The target was FI08136p, from the melanogaster group of fruit flies: MMEGESSKSIQGNIVGLKSTNAVILATDSKEYEMYLIDDRIYCCAPRSGIDRNIVLEVSSKVANLVRDRGQNVTVSQVRDMFCEKYQTAESPNVMIAGQDSRGLHLFSMECGKSRMVMYGAKGRDKENIVDFLSKDWNDFINLSEAEQLARKALRWEHVEMCTIYRAKEIEEQGANMDFDMDDETSVSPASNF

The starting design was a 91-residue minibinder: MTREELLEKREKVIAGMREHFSEEMVEYFERFFAELLALFDAGKGRDAYIEVFNRYAPKYDDDVEFREVLRNTVLAFVDGDFDPLYIANLA

Backbone model:
Amino acid sequence: MMEGESSKSIQGNIVGLKSTNAVILATDSKEYEMYLIDDRIYCCAPRSGIDRNIVLEVSSKVANLVRDRGQNVTVSQVRDMFCEKYQTAESPNVMIAGQDSRGLHLFSMECGKSRMVMYGAKGRDKENIVDFLSKDWNDFINLSEAEQLARKALRWEHVEMCTIYRAKEIEEQGANMDFDMDDETSVSPASNF
Amino acid sequence: MTREELLEKREKVIAGMREHFSEEMVEYFERFFAELLALFDAGKGRDAYIEVFNRYAPKYDDDVEFREVLRNTVLAFVDGDFDPLYIANLA
Repeated sequence: MMEGESSKSIQGNIVGLKSTNAVILATDSKEYEMYLIDDRIYCCAPRSGIDRNIVLEVSSKVANLVRDRGQNVTVSQVRDMFCEKYQTAESPNVMIAGQDSRGLHLFSMECGKSRMVMYGAKGRDKENIVDFLSKDWNDFINLSEAEQLARKALRWEHVEMCTIYRAKEIEEQGANMDFDMDDETSVSPASNF
Repeated sequence: MTREELLEKREKVIAGMREHFSEEMVEYFERFFAELLALFDAGKGRDAYIEVFNRYAPKYDDDVEFREVLRNTVLAFVDGDFDPLYIANLA
């Protein structure tokens, strides 16, 4: 009966939600990992299987693009790269979050496309989590309240959390053509696989 | 932010909105902004701005990008140095 509940399934969940000054990704399972894709852009995805392979490919493509152009990518550009890779997968277990010059963004990957959301979830309890968030999330939730909501949505079990703060004056400087502006703020080397 | 800075920001936001939203939605935003500006002129606090947001947000509730414009506009008034970069970058 375990096999009937979730085919090849990862036991656990991803939650994402926006506050007024940050975007949060969180997970209650070590089978998911936070991947740093580019400066201030993360995704939460399985640490194995097709999802991990796609994350590594996107990470590599982003790194090459940033190097070749000398400027950071947008969260939407990263989302588009994921969409290109997820042509046949139904409801990929990936959420993408970040801050770029356009602001804070949160995307949920769905059926070979994506959806921009204010909150969302992936995993075993996706529907219950989204239902919970639909009742308790609001447009003006502050960071402390949002972090608490994410932990509550994951039932306070082994929560790993990634918080990406709004930057009021993010802009591309001449020096940014060489490297990411906030290189040292995130050092999870997801791209070095 | 000064009143003049808010009006300059309004013009930038509207220019970007015209490239992504219908004229009806732009006109709706203009009415929304006018109400917020009246609150600014009256020296009202955060709760008054949120009340206006709650009256305007439902009409286009399914459009996450438009909702972000309304939300970020409130934050520009309330926060004082918040920049609704999202809408400016839609253009």

The site was made mostly of loops and strands. On one side, the target's Asp139 and Phe140 lay in a loop, with Lys18, Ser19, Thr20, Met116 and Met118 completing the patch. Another part ran from target Gln99 to His105 and from Arg166 to Glu169. All structures and binding effects described here were computed, and none was measured.

In the starting model, binder Ile50 and Phe53 in helix 3 and Val74 and Leu75 in helix 4 gathered around target Phe140. Helix 4 also supplied the charged residues Arg67, Glu68 and Arg71, while helix 5 and the tail lay by target Arg102.

The R67M mutant was far inferior to the starting design by the score. Binder Arg67 had formed a salt bridge with target Asp139, and with methionine there the model could not place the binder reliably. Methionine is long and flexible but uncharged, so the charge pair probably helped to locate helix 4. Arg67 stayed.

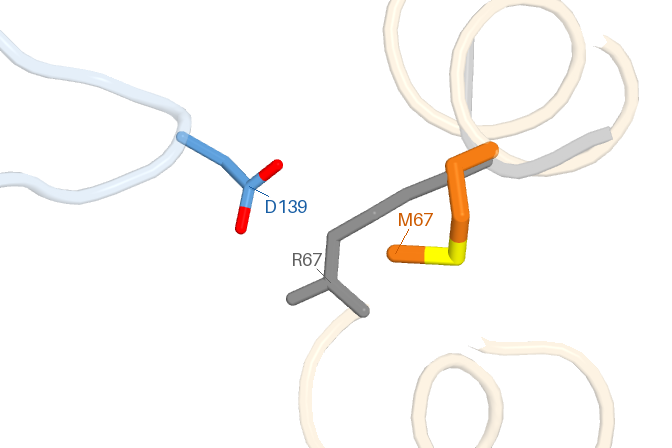
R67M is overlaid on the earlier pose, with the old side chain in gray, the new one in orange and target Asp139 in blue. Throughout, dashed lines are the polar contacts of just the one model drawn; a bond that most other predictions lack is treated as absent in the text.

L75I made the binder far more likely to bind, by the model, and became the best design so far. Isoleucine in helix 4 lay against target Thr20 and Phe140, as leucine had, but the pose shifted. Binder Arg46 gained a hydrogen bond to the backbone of target Phe140, binder Asp81 a salt bridge with target Arg166, and binder Asn89 a hydrogen bond to target His105. Binder Val64 and Phe82 lost their packing with target Met118 and Arg166, respectively. Isoleucine branches closer to the backbone, and that shape may have seated the whole binder better.

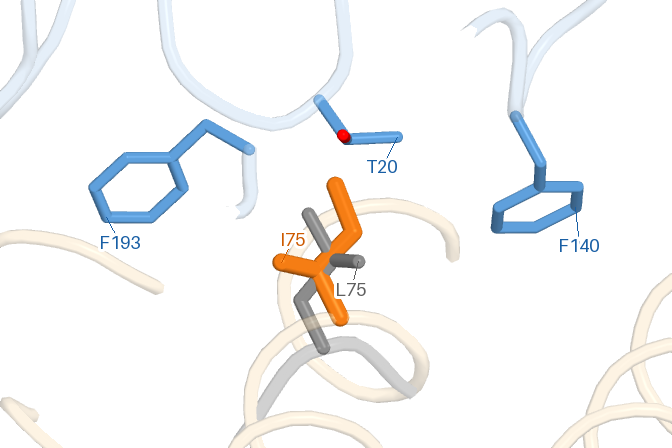
L75I is shown in the new pose with target Thr20, Phe140 and Phe193.

Adding Y56W gave a mutant superior by the score, and L75I+Y56W was carried forward. Neither ring at this helix 3 position kept a lasting contact with the target, and binder Asn89 lost its hydrogen bond to target His105. The contacts did not explain the gain.

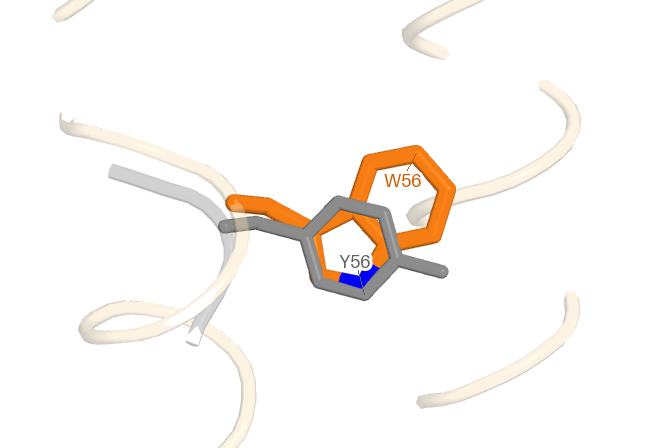
Y56W is shown with no target residue near enough to draw.

With L90E, the binder was less likely to bind than the best design so far, by the model. Leu90, in the binder's tail, had only grazed target Arg102 and His105. Glutamate formed a salt bridge with that arginine, but the binder took up a different pose. The new charge pair apparently did not repay the rearrangement, and leucine was kept.

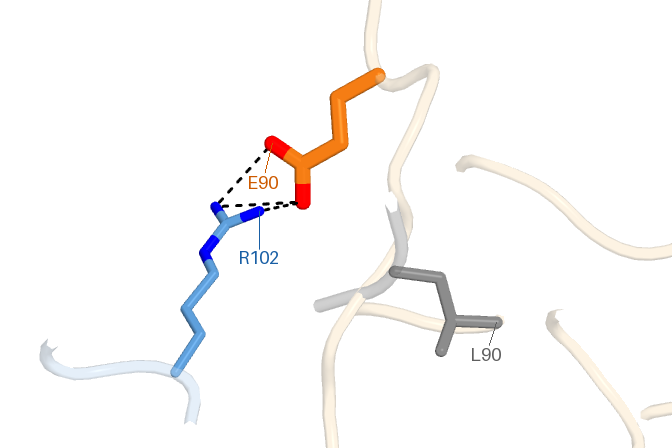
L90E is shown in the new pose beside target Arg102.

Y86H, in helix 5, proved inferior by the score. Binder Tyr86 had rested against target Gly103, Leu104 and Arg166. In a shifted pose, histidine kept Gly103 but traded the others for target Arg102 and Glu169. The smaller ring may have been unable to span the same surface.

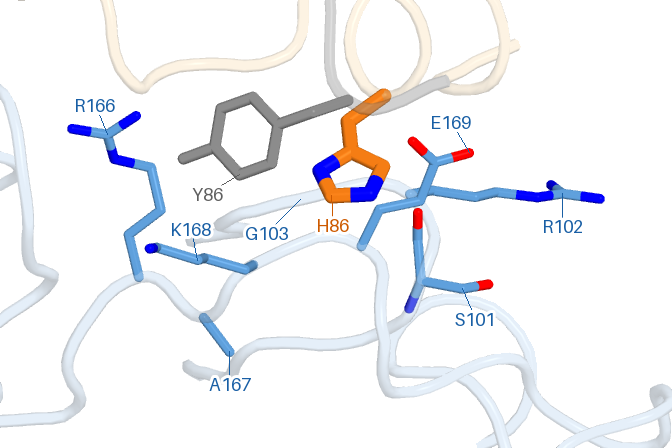
Y86H is shown among target Ser101 to Gly103 and Arg166 to Glu169.

Y86W came out about level with the best design so far and was not adopted. Tryptophan preserved the tyrosine's packing with target Gly103, Leu104 and Arg166 and also reached Gln99. There seemed to be room for a larger ring, but no reward for the added surface.

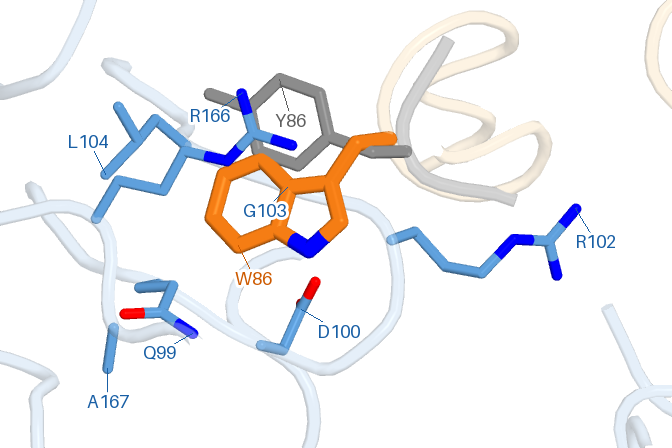
Y86W is shown in the new pose with target residues including Gln99, Gly103, Leu104 and Arg166.

By the model, Y86F left the binder less likely to bind. The pose shifted, and phenylalanine gave up the tyrosine's packing, merely brushing target Arg102. Since the swap removed only a hydroxyl, a polar group may have helped to hold the ring in this partly polar patch. Tryptophan has one too, although the histidine result suggested that its placement mattered. Tyrosine was retained.

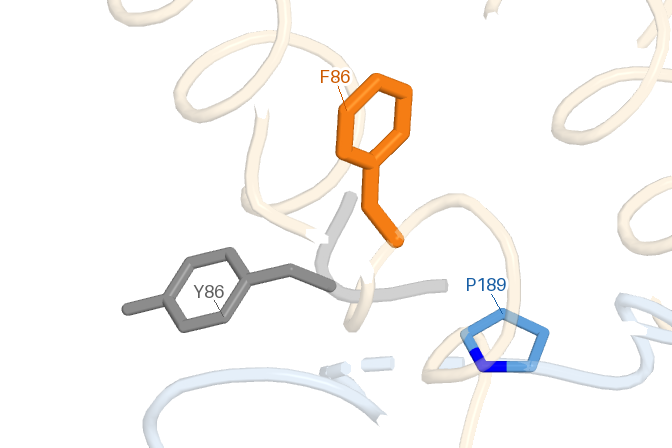
Y86F is shown in the new pose with target Pro189.

The R46Y swap was far inferior by the score. Binder Arg46, in helix 3, had donated a hydrogen bond to the backbone of target Phe140, whereas tyrosine made only glancing contact with that residue. Either the lost bond or a poor fit of the rigid ring could have been responsible.

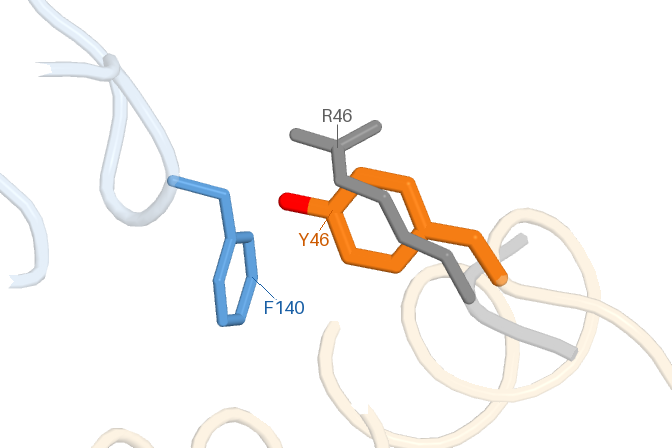
R46Y is shown next to target Phe140.

R46V was, by the model, about as likely to bind as the best design so far. Valine also lacked the hydrogen bond to target Phe140, but it packed against Phe193 at the target's C-terminus. Binder Ile75 met Phe193 too, and binder Val78 gained packing and a backbone hydrogen bond with target Asn192. The arginine's bond therefore looked replaceable, perhaps because these contacts compensated for it. With no clear gain, Arg46 remained.

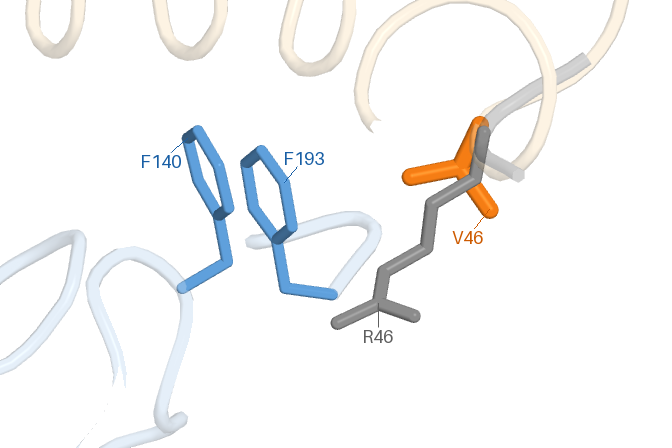
R46V is shown with target Phe140 and Phe193.

F53L produced a mutant far less likely to bind, by the model. Leucine in helix 3 still touched target Asp139 and Phe140. Binder Arg71 even gained packing with target Trp137 and a salt bridge with Asp139, and binder Asn89 regained its bond to target His105. These contacts did not account for the drop. The larger, flat phenylalanine may have filled the space in a way that leucine could not.

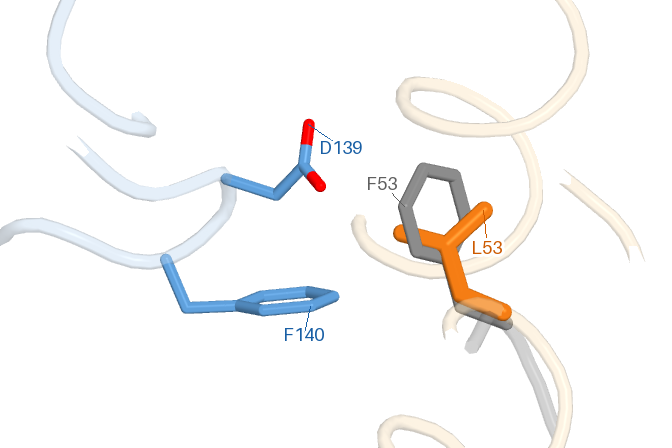
F53L is shown against target Asp139 and Phe140.

By the score, A91R was far inferior. The binder's terminal alanine had lightly touched target Ser76, while arginine found no stable partner. The pose shifted and binder Tyr86 came away from target Arg166, suggesting that a long, charged residue here disturbed nearby packing and offered nothing in return.

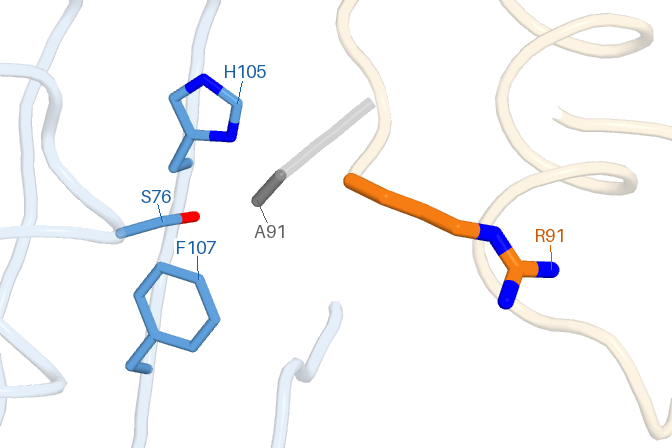
A91R is shown with target Ser76, His105 and Phe107.

The model rated E68M far less likely to bind. Binder Glu68, in helix 4, had paired with target Lys18 and lain against Met118. Methionine packed with target Met116 and Met118 but could not form the salt bridge. In the shifted pose, binder Ala88 and Asn89 gained contacts with target Arg102 and His105, while binder Val64 and Tyr86 lost theirs with target Met116 and Arg166. The negative charge may have been especially useful because target Lys18 sat close to the binder's positive Arg71.

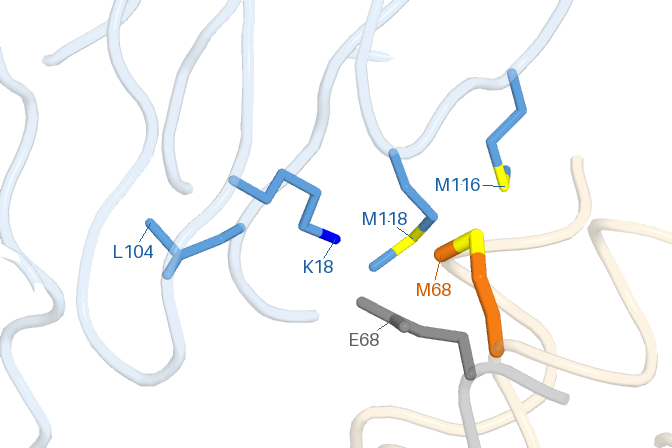
E68M is shown with target Lys18, Leu104, Met116 and Met118.

F53P was inferior by the score, and by a wide margin. Proline kept the contact with target Phe140 but lost Asp139 as the pose moved. It is much smaller than phenylalanine and lacks a backbone amide hydrogen, so it probably both left a gap and distorted helix 3.

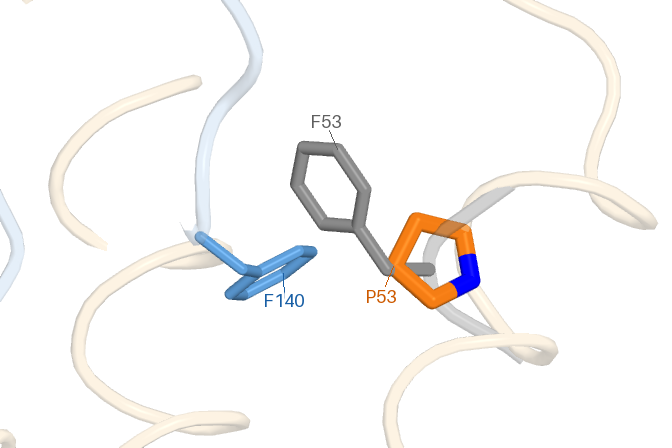
F53P is shown in the new pose beside target Phe140.

W56F was inferior by the score to the best design so far, still L75I+Y56W. Like tryptophan, phenylalanine had no persistent contact with the target, yet the pose shifted. Tryptophan's advantage over both smaller rings may have arisen within the binder, though the interface contacts could not establish this.

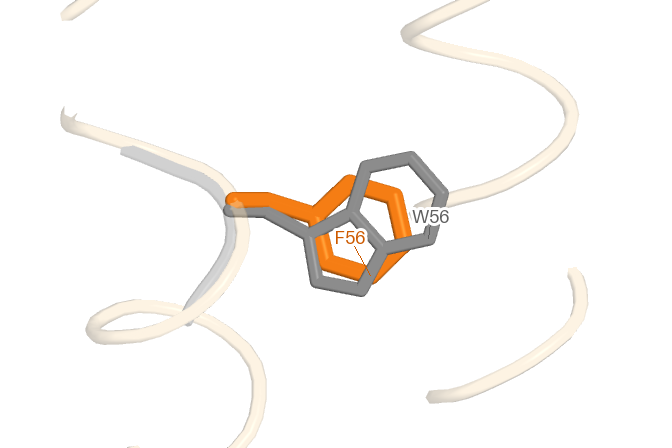
W56F is shown in the new pose, with no target residue within drawing range.

Y86Q made the binder more likely to bind, by the model, and was carried forward. Where tyrosine had packed against target Gly103, Leu104 and Arg166, glutamine hydrogen-bonded to target Gln99, Arg166 and the backbone of Ala167, and lay against Arg102 and Gly103. The pose shifted, and binder Asn89 gained hydrogen bonds to the backbone of target Arg102 and Leu104. A flexible amide that both donates and accepts hydrogen bonds seemed to suit this patch better than any of the rings tried.

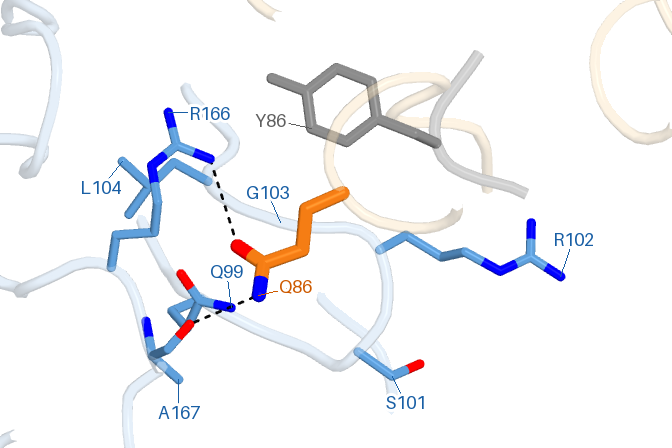
Y86Q is shown among target Gln99, Ser101 to Leu104, Arg166 and Ala167.

The F53K mutant was far inferior to that design by the score and was set aside. Binder Phe53 had packed against target Asp139 and Phe140, and with lysine no dependable binding pose emerged. Although lysine could in principle pair with the aspartate, a charge within this hydrophobic cluster probably cost more than it offered.

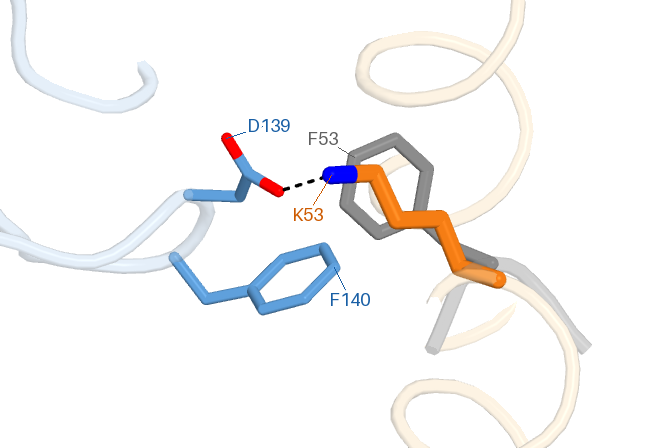
F53K is shown with target Asp139 and Phe140.

The best design overall was L75I+Y56W+Y86Q, far superior to the start by the score and with a confidently predicted interface: MTREELLEKREKVIAGMREHFSEEMVEYFERFFAELLALFDAGKGRDAYIEVFNRWAPKYDDDVEFREVLRNTVIAFVDGDFDPLQIANLA

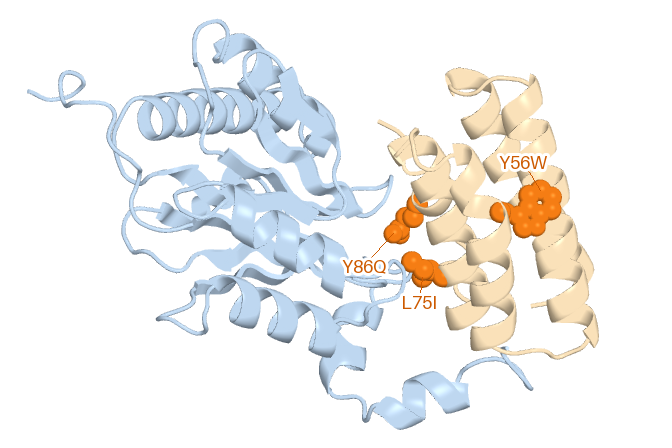
The final complex is shown with the target in pale blue, the binder in pale orange and the side chains changed by L75I+Y56W+Y86Q as orange spheres.

The predictions favored a hydrophobic cluster around target Phe140, built from binder Ile50, Phe53, Val74 and Ile75, with phenylalanine at 53 and isoleucine preferred to leucine at 75. Beside it they favored complementary charges, binder Arg67 for target Asp139 and binder Glu68 for target Lys18. Binder Arg71, never varied, bonded to the backbone of target Ser19 and Asp139. At binder position 86, glutamine's hydrogen bonding was preferred to aromatic packing. Tryptophan did best at 56 without steady target contact, and position 46 accepted arginine or valine. The predictions argued against methionine in place of the charges at 67 and 68, leucine, proline or lysine at 53, tyrosine at 46, histidine or phenylalanine at 86, and glutamate at 90 or arginine at 91 in the tail.